Side-chain replacements in a minibinder for a Lon N-terminal domain

A tyrosine in a loop, with both an aromatic face and a hydrogen-bonding hydroxyl, marks this site on a Lon N-terminal domain-containing protein from Bacillaceae. Strand residues, other loops and a largely hydrophobic helical surface complete the site.

Target sequence: MADEIKKNVPLLPLRGLLVYPTMVLHLDVGREKSVQALEQAMMNDHMIFLATQREISIDEPGEEEIFKVGTYTKIKQMLKLPNGTIRVLVEGLNRAQIESYVELEDYTSVDIKELAEEELKDAEAEALMRTLLDHFDQYIKISKKSQLKHMQR

Starting minibinder, with 91 residues and three helices: MSEEEKEIAEKFIKDFYKLVGFILKILENKKFDKDEAIKVLRNTLKNLIDNEEIIKKYFEEQGQSYSEFLEYFKKQLIYFRKTLISFIKKR

The predicted pose of the binder on its target:
């Protein structure tokens, strides 16, 4: 697996949302630093780093208030709305870890190192997780909303 | 939607974000309270099962697709499972 570092990627902090590889979604972005980060990414290579805030309520998160693992992400579309908010369509590509963090005048830049997903083969840990998933499935089956499966036709 | 219904939906969302936080702590190789993570998972699932209509209404009033959220939620649980298994093996 490559030990590649991607440099000078604009940072977009997320409130409570985790974007993971292959996920495609719309984001509405209103904070000025985040808007600047998006605009910088579009002027360059359309790549941005999405990282979740440790606390949802923080308006201007610093390095210590952002999780170090996030997602290297491609901006597919960007639309500037009349109220100054940007609606962006993004696609998560790779899980990555922040290696360095630089506050610039208008936005934050990060250097990131890609992370590979690992496959687990520990039978004891798998049994524990099976118990949790069985519990999850039990709650789903009890729901009267099992009618959601009715759409199989 | 009543204030009581709104509080129910917002608690579900807050608990879901706590789960996301546990995933991220695991990915950072940081310690977390496993008993709390299990409790938050159970509470999140129970709230969804018990109050799905309220939660669906909340998403629709926000102009958001509940079906897309549910797919995202299921994928997060699968990812959480993979991450937790890996973390338990390392410990």
């Amino acid at each position: 697996m490559a030990d590649e570092i991607k440099k000078n990627v604009p940072l977009l902090p997320l409130r409570g949302l985790l974007v993971y590889p292959t996920m495609v979604l719309h984001l509405d972005v209103g904070r000025e630093k985040s808007v600047q980060a998006l605009e910088q990414a579009m002027m360059n290579d359309h790549m941005i780093f999405l990282a979740t805030q440790r606390e949802i309520s923080i308006d201007e998160p610093g390095e210590e208030e952002i999780f170090k693992v996030g997602t290297y992400t491609k901006i597919k579309q960007m639309l500037k709305l009349p109220n100054g908010t940007i609606r962006v369509l993004v696609e998560g590509l790779n899980r990555a870890q922040i290696e360095s963090y630089v506050e610039l005048e208008d936005y934050t830049s990060v250097d990131i190192k890609e992370l590979a997903e690992e496959e687990l083969k520990d039978a004891e840990a798998e049994a524990l997780m099976r118990t949790l998933l069985d519990h999850f499935d039990q709650y789903i089956k009890i729901s009267k909303k099992s009618q959601l499966k009715h759409m199989q036709r | 939607m009543s204030e009581e219904e709104k509080e129910i939906a917002e608690k579900f969302i807050k608990d879901f974000y706590k789960l996301v936080g546990f995933i991220l702590k695991i990915l950072e190789n940081k310690k977390f309270d496993k008993d709390e993570a299990i409790k938050v998972l159970r509470n999140t699932l129970k709230n969804l099962i018990d109050n799905e209509e309220i939660i669906k209404k909340y998403f629709e009033e926000q102009g958001q697709s509940y079906s897309e959220f549910l797919e995202y939620f299921k994928k997060q649980l699968i990812y959480f499972r993979k991450t937790l298994i890996s973390f338990i093996k390392k410990r």

All structures and binding outcomes here are computer predictions, not measurements. Each mutant is built on the current lead, initially the starting design, and compared with it. Replaced residues belong to the binder, and the partners they touch belong to the target.

1. What does Ile23Val/Leu24Phe/Leu70His do, given that Leu24 in helix 1 rests against target Leu18, Thr52 and Phe67, while Ile23 grazes Leu18 and Leu70 grazes Leu148? The predicted effect is strongly negative. No reliable bound arrangement emerges. Phenylalanine may crowd the leucine's space, though any of the replacements could be responsible.

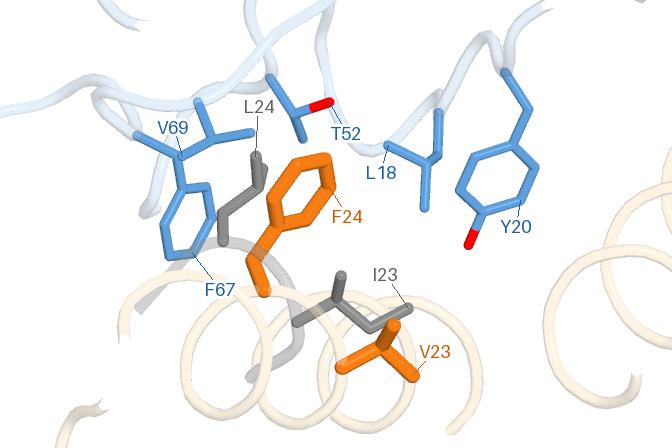
Leu24Phe and Ile23Val near target Leu18, Thr52 and Phe67, with old side chains gray, new ones orange and target residues blue. In every panel, a dashed line is a polar contact in that particular model; some don't hold up in repeat predictions, and the text doesn't count them.

2. How does Tyr17Glu/Leu24Ala/Glu53Val fare, changing Leu24 along with Tyr17, which lies against target Gly16 and Ile56, and Glu53, which brushes Lys145? It is expected to be a weaker binder. Its placement is uncertain, but lost hydrophobic surface on helix 1 is a plausible cause.

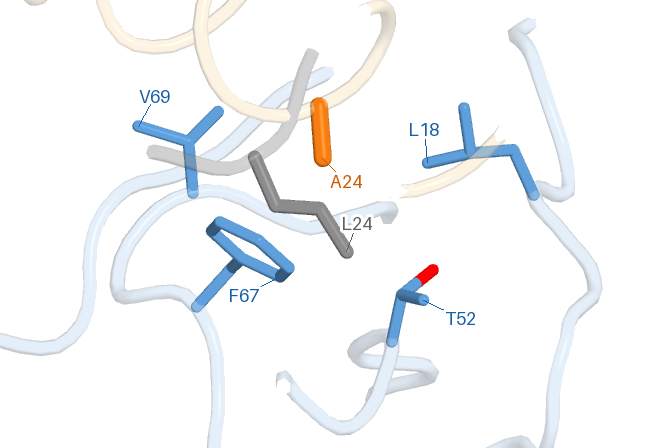
Leu24Ala beside target Leu18, Thr52, Phe67 and Val69.

3. Does Phe73Trp matter, when this helix 3 ring has no persistent target contact? It is predicted to destabilize the complex greatly. No dependable pose remains to show why; perhaps the larger indole disturbs nearby packing.

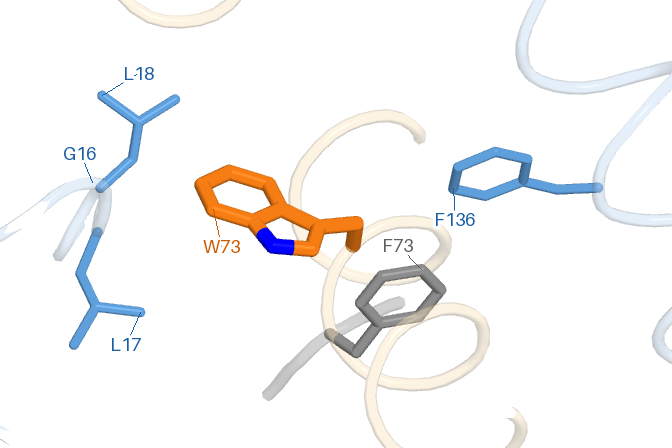
Phe73Trp with target Gly16, Leu17, Leu18 and Phe136.

4. What about Leu27Lys/Lys75Ile/Lys90Asn, where Leu27 meets target Val69, Lys75 leans on Tyr20 and Lys90 just reaches Glu118? The modelled interface deteriorates sharply, and the binder cannot be placed confidently. A charge against hydrophobic Val69 may be costly, although that replacement is not isolated.

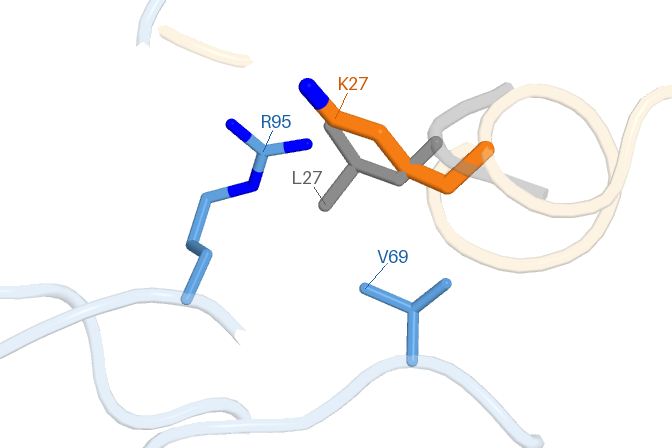
Leu27Lys beside target Val69 and Arg95.

5. What follows from Val20Asn, at a helix 1 valine that only skims target Gly16 and Leu18? The predicted effect is positive, and this mutant becomes the current lead. Asn20 hydrogen-bonds to target Tyr20 and the Gly16 backbone while resting on Leu18. The binder shifts, gaining contacts with target Leu17, Tyr20 and Met23 and losing some at His135 and Tyr139. The amide probably satisfies polar loop groups that valine cannot.

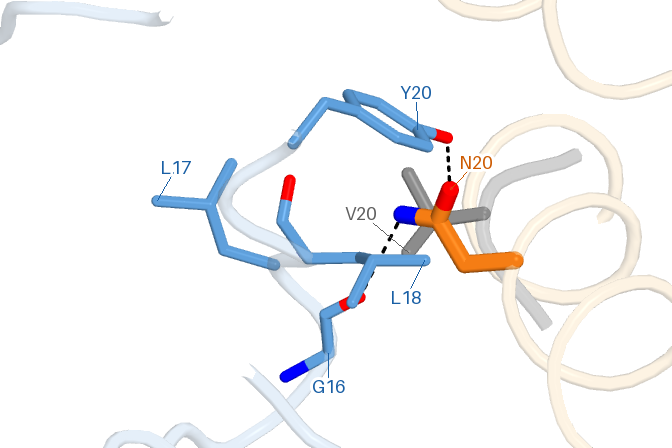
Val20Asn among target Gly16, Leu17, Leu18 and Tyr20.

6. How does Leu24Trp/Leu48Tyr/Leu70Phe compare, when Leu24 sits against target Leu18, Thr52 and Phe67, Leu48 grazes Phe136 and Tyr139, and Leu70 has no regular partner? A much weaker binder is expected. There is no trustworthy pose, possibly because the aromatic rings need more room than the leucines.

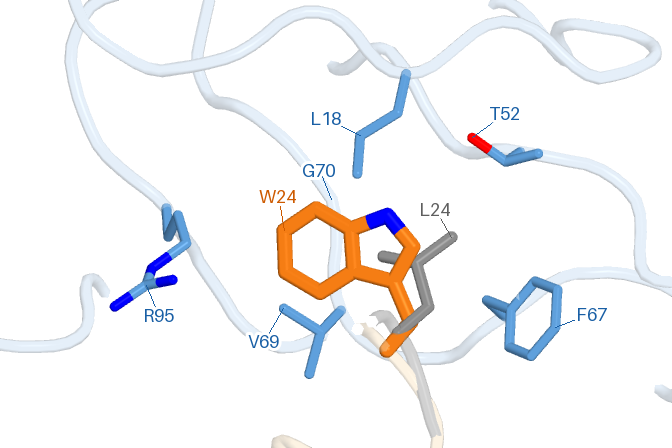
Leu24Trp, laid onto the earlier pose, near target Leu18, Thr52 and Phe67.

7. What happens with Leu24Tyr/Lys56Ile/Arg81Met, which alters the same leucine, the unengaged Lys56, and Arg81, salt-bridged to target Glu126 and lying against Met129 and Leu133? The modelled interface deteriorates. Tyr24 keeps the leucine's partners, reaches Val69 and hydrogen-bonds to Thr52, while Met81 meets Leu132 and Ile56 brushes Gln147. However, binder Asn20 loses its bond to target Tyr20, suggesting that local gains disturb the fit at the loop.

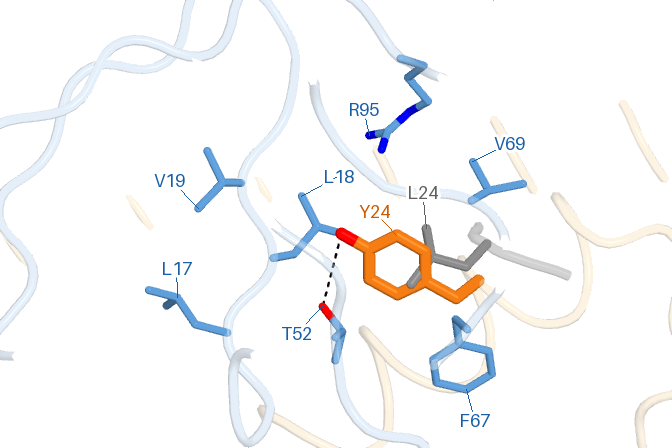
Leu24Tyr among target Leu18, Thr52, Phe67 and Val69.

8. What comes of Ile85Val, shortening a helix 3 side chain that touches target Leu120, Ala125 and Glu126? The predicted effect is about neutral, so the current lead stays. Valine holds none of those contacts steadily, which suggests they contribute little.

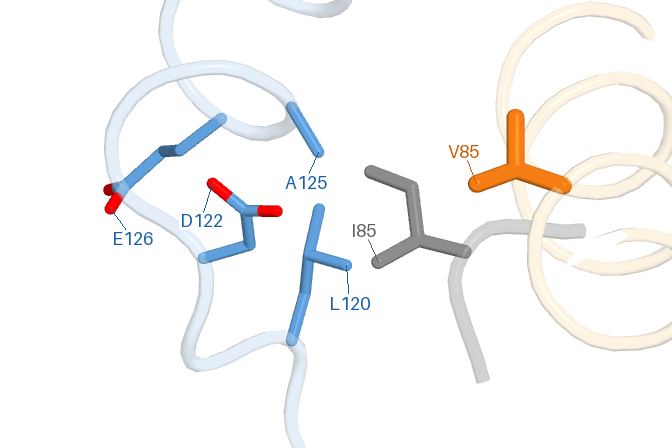
Ile85Val near target Leu120, Ala125 and Glu126.

9. And Tyr79Ile, removing a ring that lies on target Tyr20 and hydrogen-bonds to the Pro21 backbone? Predicted binding hardly changes, and the replacement is not kept. Ile79 still touches Tyr20, and new helix 3 contacts with target Met129, Leu132 and Leu133 may offset the lost bond.

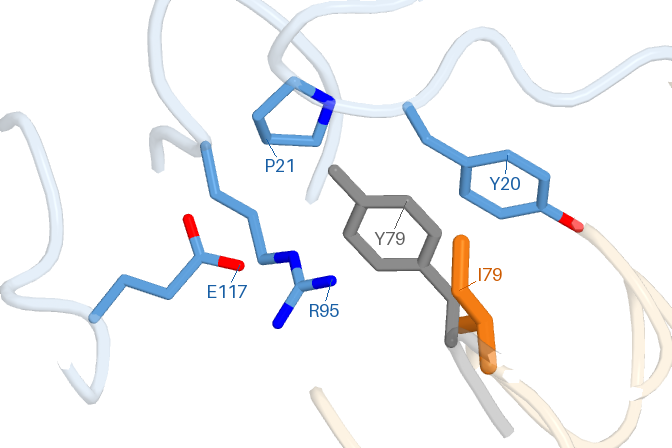
Tyr79Ile beside target Tyr20, Pro21 and Arg95.

10. What does Gln64Phe/Arg81Leu/Ser86Leu bring, with loop residue Gln64 free of the target, Arg81 engaging Glu126, Met129 and Leu133, and Ser86 touching Leu120? It is predicted to stabilize the complex greatly and becomes the current lead. Leu81 retains Met129, Leu86 lies against Glu118 and Leu120, and binder Lys82 gains a hydrogen bond to the target's Glu118 backbone. Leucines plausibly suit nonpolar Met129 and Leu120. Phe64 still lacks a lasting partner, but the credit cannot be divided.

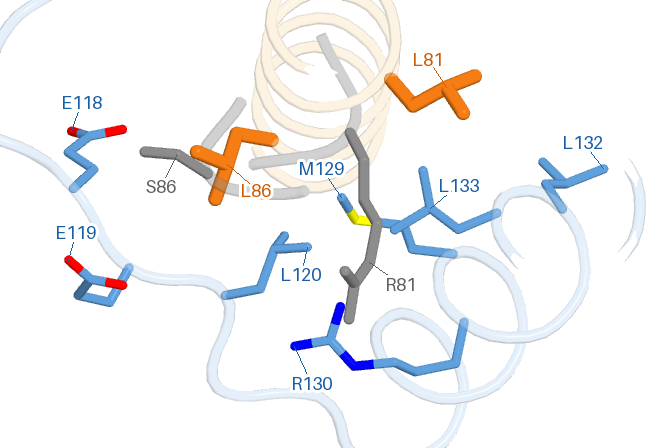
Arg81Leu and Ser86Leu with target Glu118, Leu120 and Met129.

11. How does Leu41Tyr/Lys74Phe/Ile78Phe do, when Leu41 has no steady partner, Lys74 touches target Phe136 and pairs with Asp137, and Ile78 meets Leu133? The modelled interface is about as good as before, and the current lead stands. Phe74 disengages, while Tyr41 finds His135 and Phe78 finds Leu128, so new packing may balance the lost salt bridge.

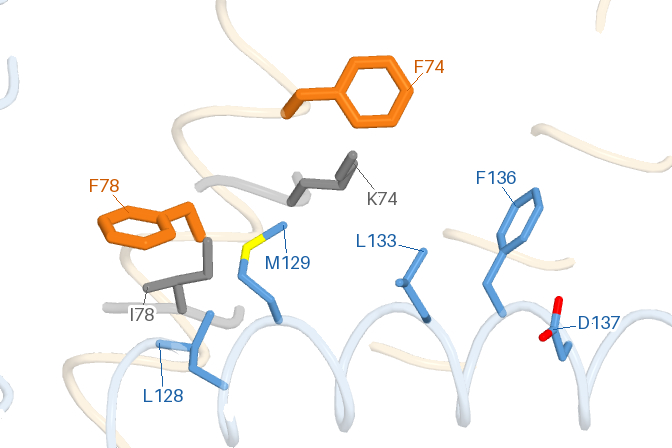
Lys74Phe and Ile78Phe near target Leu128, Leu133, Phe136 and Asp137.

12. What if Lys74 changes within Glu52Lys/Lys74Phe/Ile85Ser, where Glu52 in helix 2 hydrogen-bonds to target Tyr139 and Ser143, and Ile85 touches Leu120 and Ala125? The predicted effect is heavily negative. Lys52 loses those bonds, Phe74 keeps only Phe136, and Ser85 makes glancing contacts. Earlier mutants tolerate changes at 74 and 85, so the charge reversal is a suspect, though a polar serine may also cost more than valine.

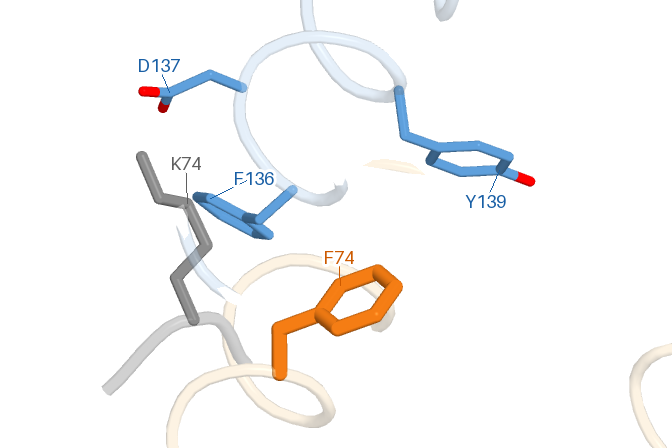
Lys74Phe beside target Phe136, Asp137 and Tyr139.

13. Does Lys25Phe make a difference where the helix 1 lysine leans on target Phe67? Expected binding is much the same, and the replacement is left behind. The ring also meets Phe67, apparently offering little beyond the lysine's hydrocarbon stem.

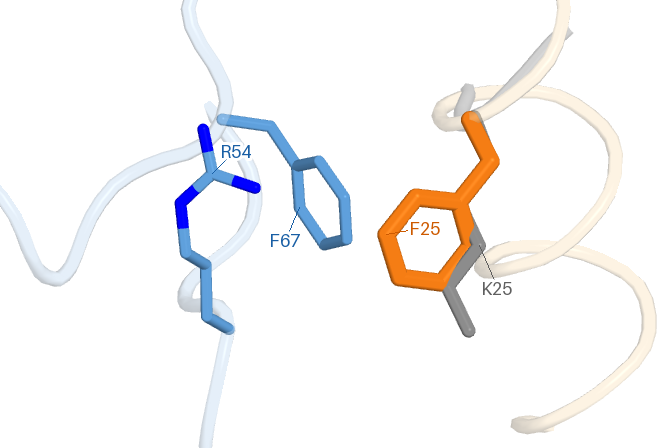
Lys25Phe with target Arg54 and Phe67.

14. What results from Leu24Trp/Phe73Ile/Leu86Met, with Leu24 against target Leu18, Thr52, Phe67 and Val69, Phe73 now on Phe136, and Leu86 on Glu118 and Leu120? This mutant is expected to be a far weaker binder. It has no convincing placement, like the earlier mutant carrying Trp24, again suggesting crowding there.

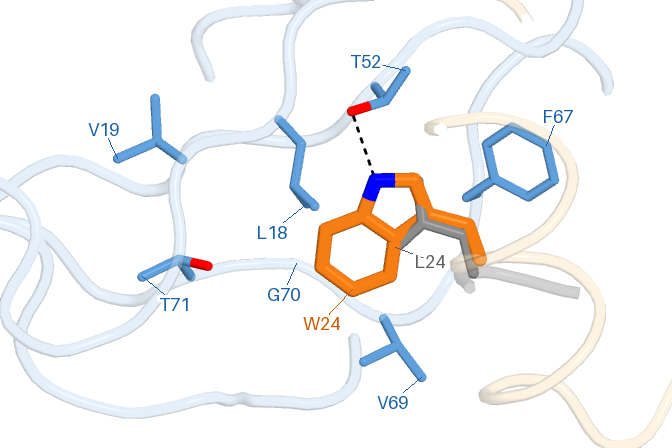
Leu24Trp among target Leu18, Thr52, Phe67 and Val69.

15. How does Lys25Leu/Leu45Ile/Tyr79Glu fare, given that Lys25 touches target Phe67, Leu45 has no lasting contact, and Tyr79 rests on Tyr20 and Pro21? The modelled interface improves, making this the current lead. Glu79 stays against Tyr20 and forms a salt bridge with target Arg95, while Leu25 keeps Phe67 and Ile45 remains unengaged. Charge pairing is the likeliest explanation, though Tyr79Glu is not tested alone.

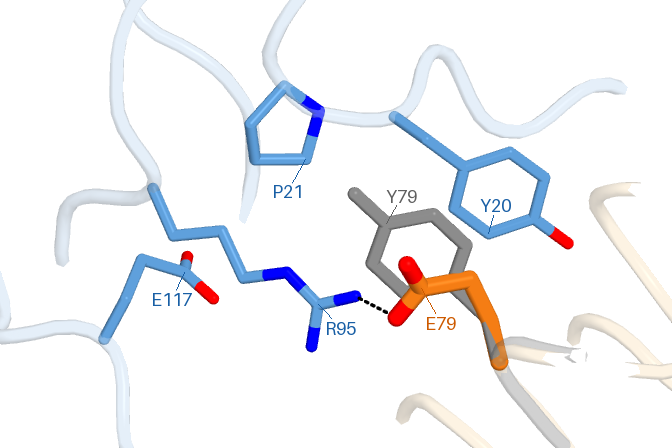
Tyr79Glu near target Tyr20, Pro21 and Arg95.

16. What about Leu24Asp/Leu81Trp/Lys89Tyr, with Leu24 in its largely hydrophobic patch, Leu81 on target Met129, and Lys89 paired with Asp122? It is predicted to destabilize the complex severely. No reliable pose separates the possible causes: a buried carboxylate, an oversized ring and a lost salt bridge.

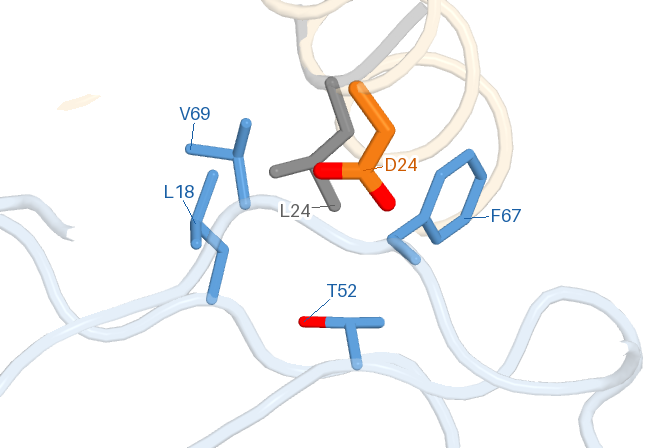
Leu24Asp, laid onto the earlier pose, beside target Leu18, Thr52, Phe67 and Val69.

17. What does Tyr17Val/Phe73Tyr/Lys75Pro do, when Tyr17 covers target Gly16, Leu17 and Ile56, Phe73 meets Phe136, and Lys75 spans Tyr20 and Met23? Here the predicted effect is negative. Tyr73 keeps Phe136, but Val17 misses target Leu17 and Pro75 loses the lysine's contacts. Reduced packing probably matters, and proline may also distort helix 3.

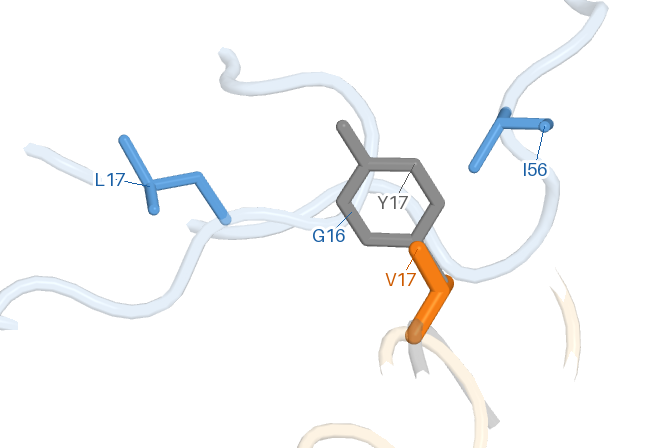
Tyr17Val with target Gly16, Leu17 and Ile56.

18. How does Glu52Ala/Gln76Arg/Glu79Ala compare, where Glu52 now touches target Ile140, Gln76 and Glu79 touch Tyr20, and Glu79 pairs with Arg95? The modelled interface deteriorates greatly, leaving the binder's position uncertain. Alanine cannot keep the salt bridge, and arginine might crowd target Tyr20, but the individual effects are unresolved.

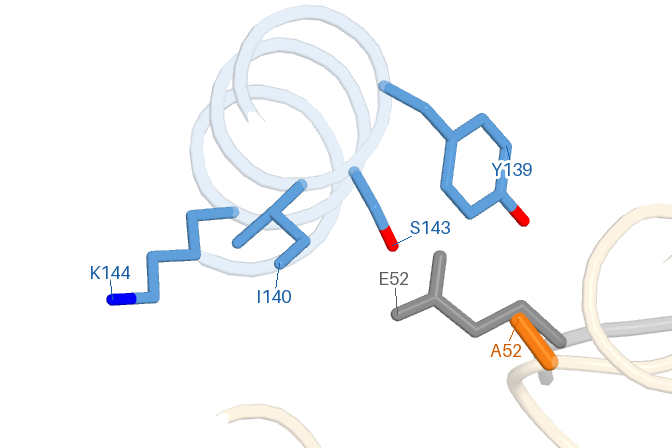
Glu52Ala near target Tyr139, Ile140 and Ser143.

The best design overall is mutant 15, which carries Val20Asn/Lys25Leu/Leu45Ile/Gln64Phe/Tyr79Glu/Arg81Leu/Ser86Leu. Its interface is confidently modelled, and it is expected to be a far stronger binder than the starting design.

Final sequence: MSEEEKEIAEKFIKDFYKLNGFILLILENKKFDKDEAIKVLRNTIKNLIDNEEIIKKYFEEQGFSYSEFLEYFKKQLIEFLKTLILFIKKR

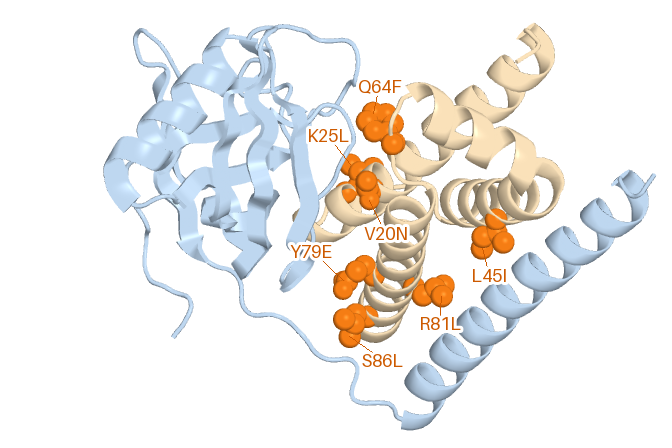
The final complex, with the target pale blue, the binder pale orange and side chains that differ from the start as orange spheres.

The predictions favor a binder that surrounds the target's Tyr20 loop. A small hydrogen-bonding amide at binder position 20 is the only gain traced to a single replacement. Aromatic Tyr17 and Tyr72 pack nearby, along with Ile23, Lys75 and Gln76. Farther along helix 1, the favored design keeps leucines at 24 and 27 against target Val69, with Glu28 paired to target Arg54.

On helix 3, the predictions favor phenylalanine at 73 beside target Phe136, an acid at 79 facing Arg95, and leucines at 81 and 86 against Met129 and Leu120, although the acid and leucines arrive in combinations. Positions 25 and 85 tolerate some hydrophobic alternatives.

Tryptophan at 73 is disfavored, as is every mutant that makes Leu24 aromatic, smaller or charged, always alongside other replacements. Combined mutants also argue, less firmly, against lysine at 27 or 52, proline at 75, and stripping the glutamates from 52 and 79 while placing arginine at 76.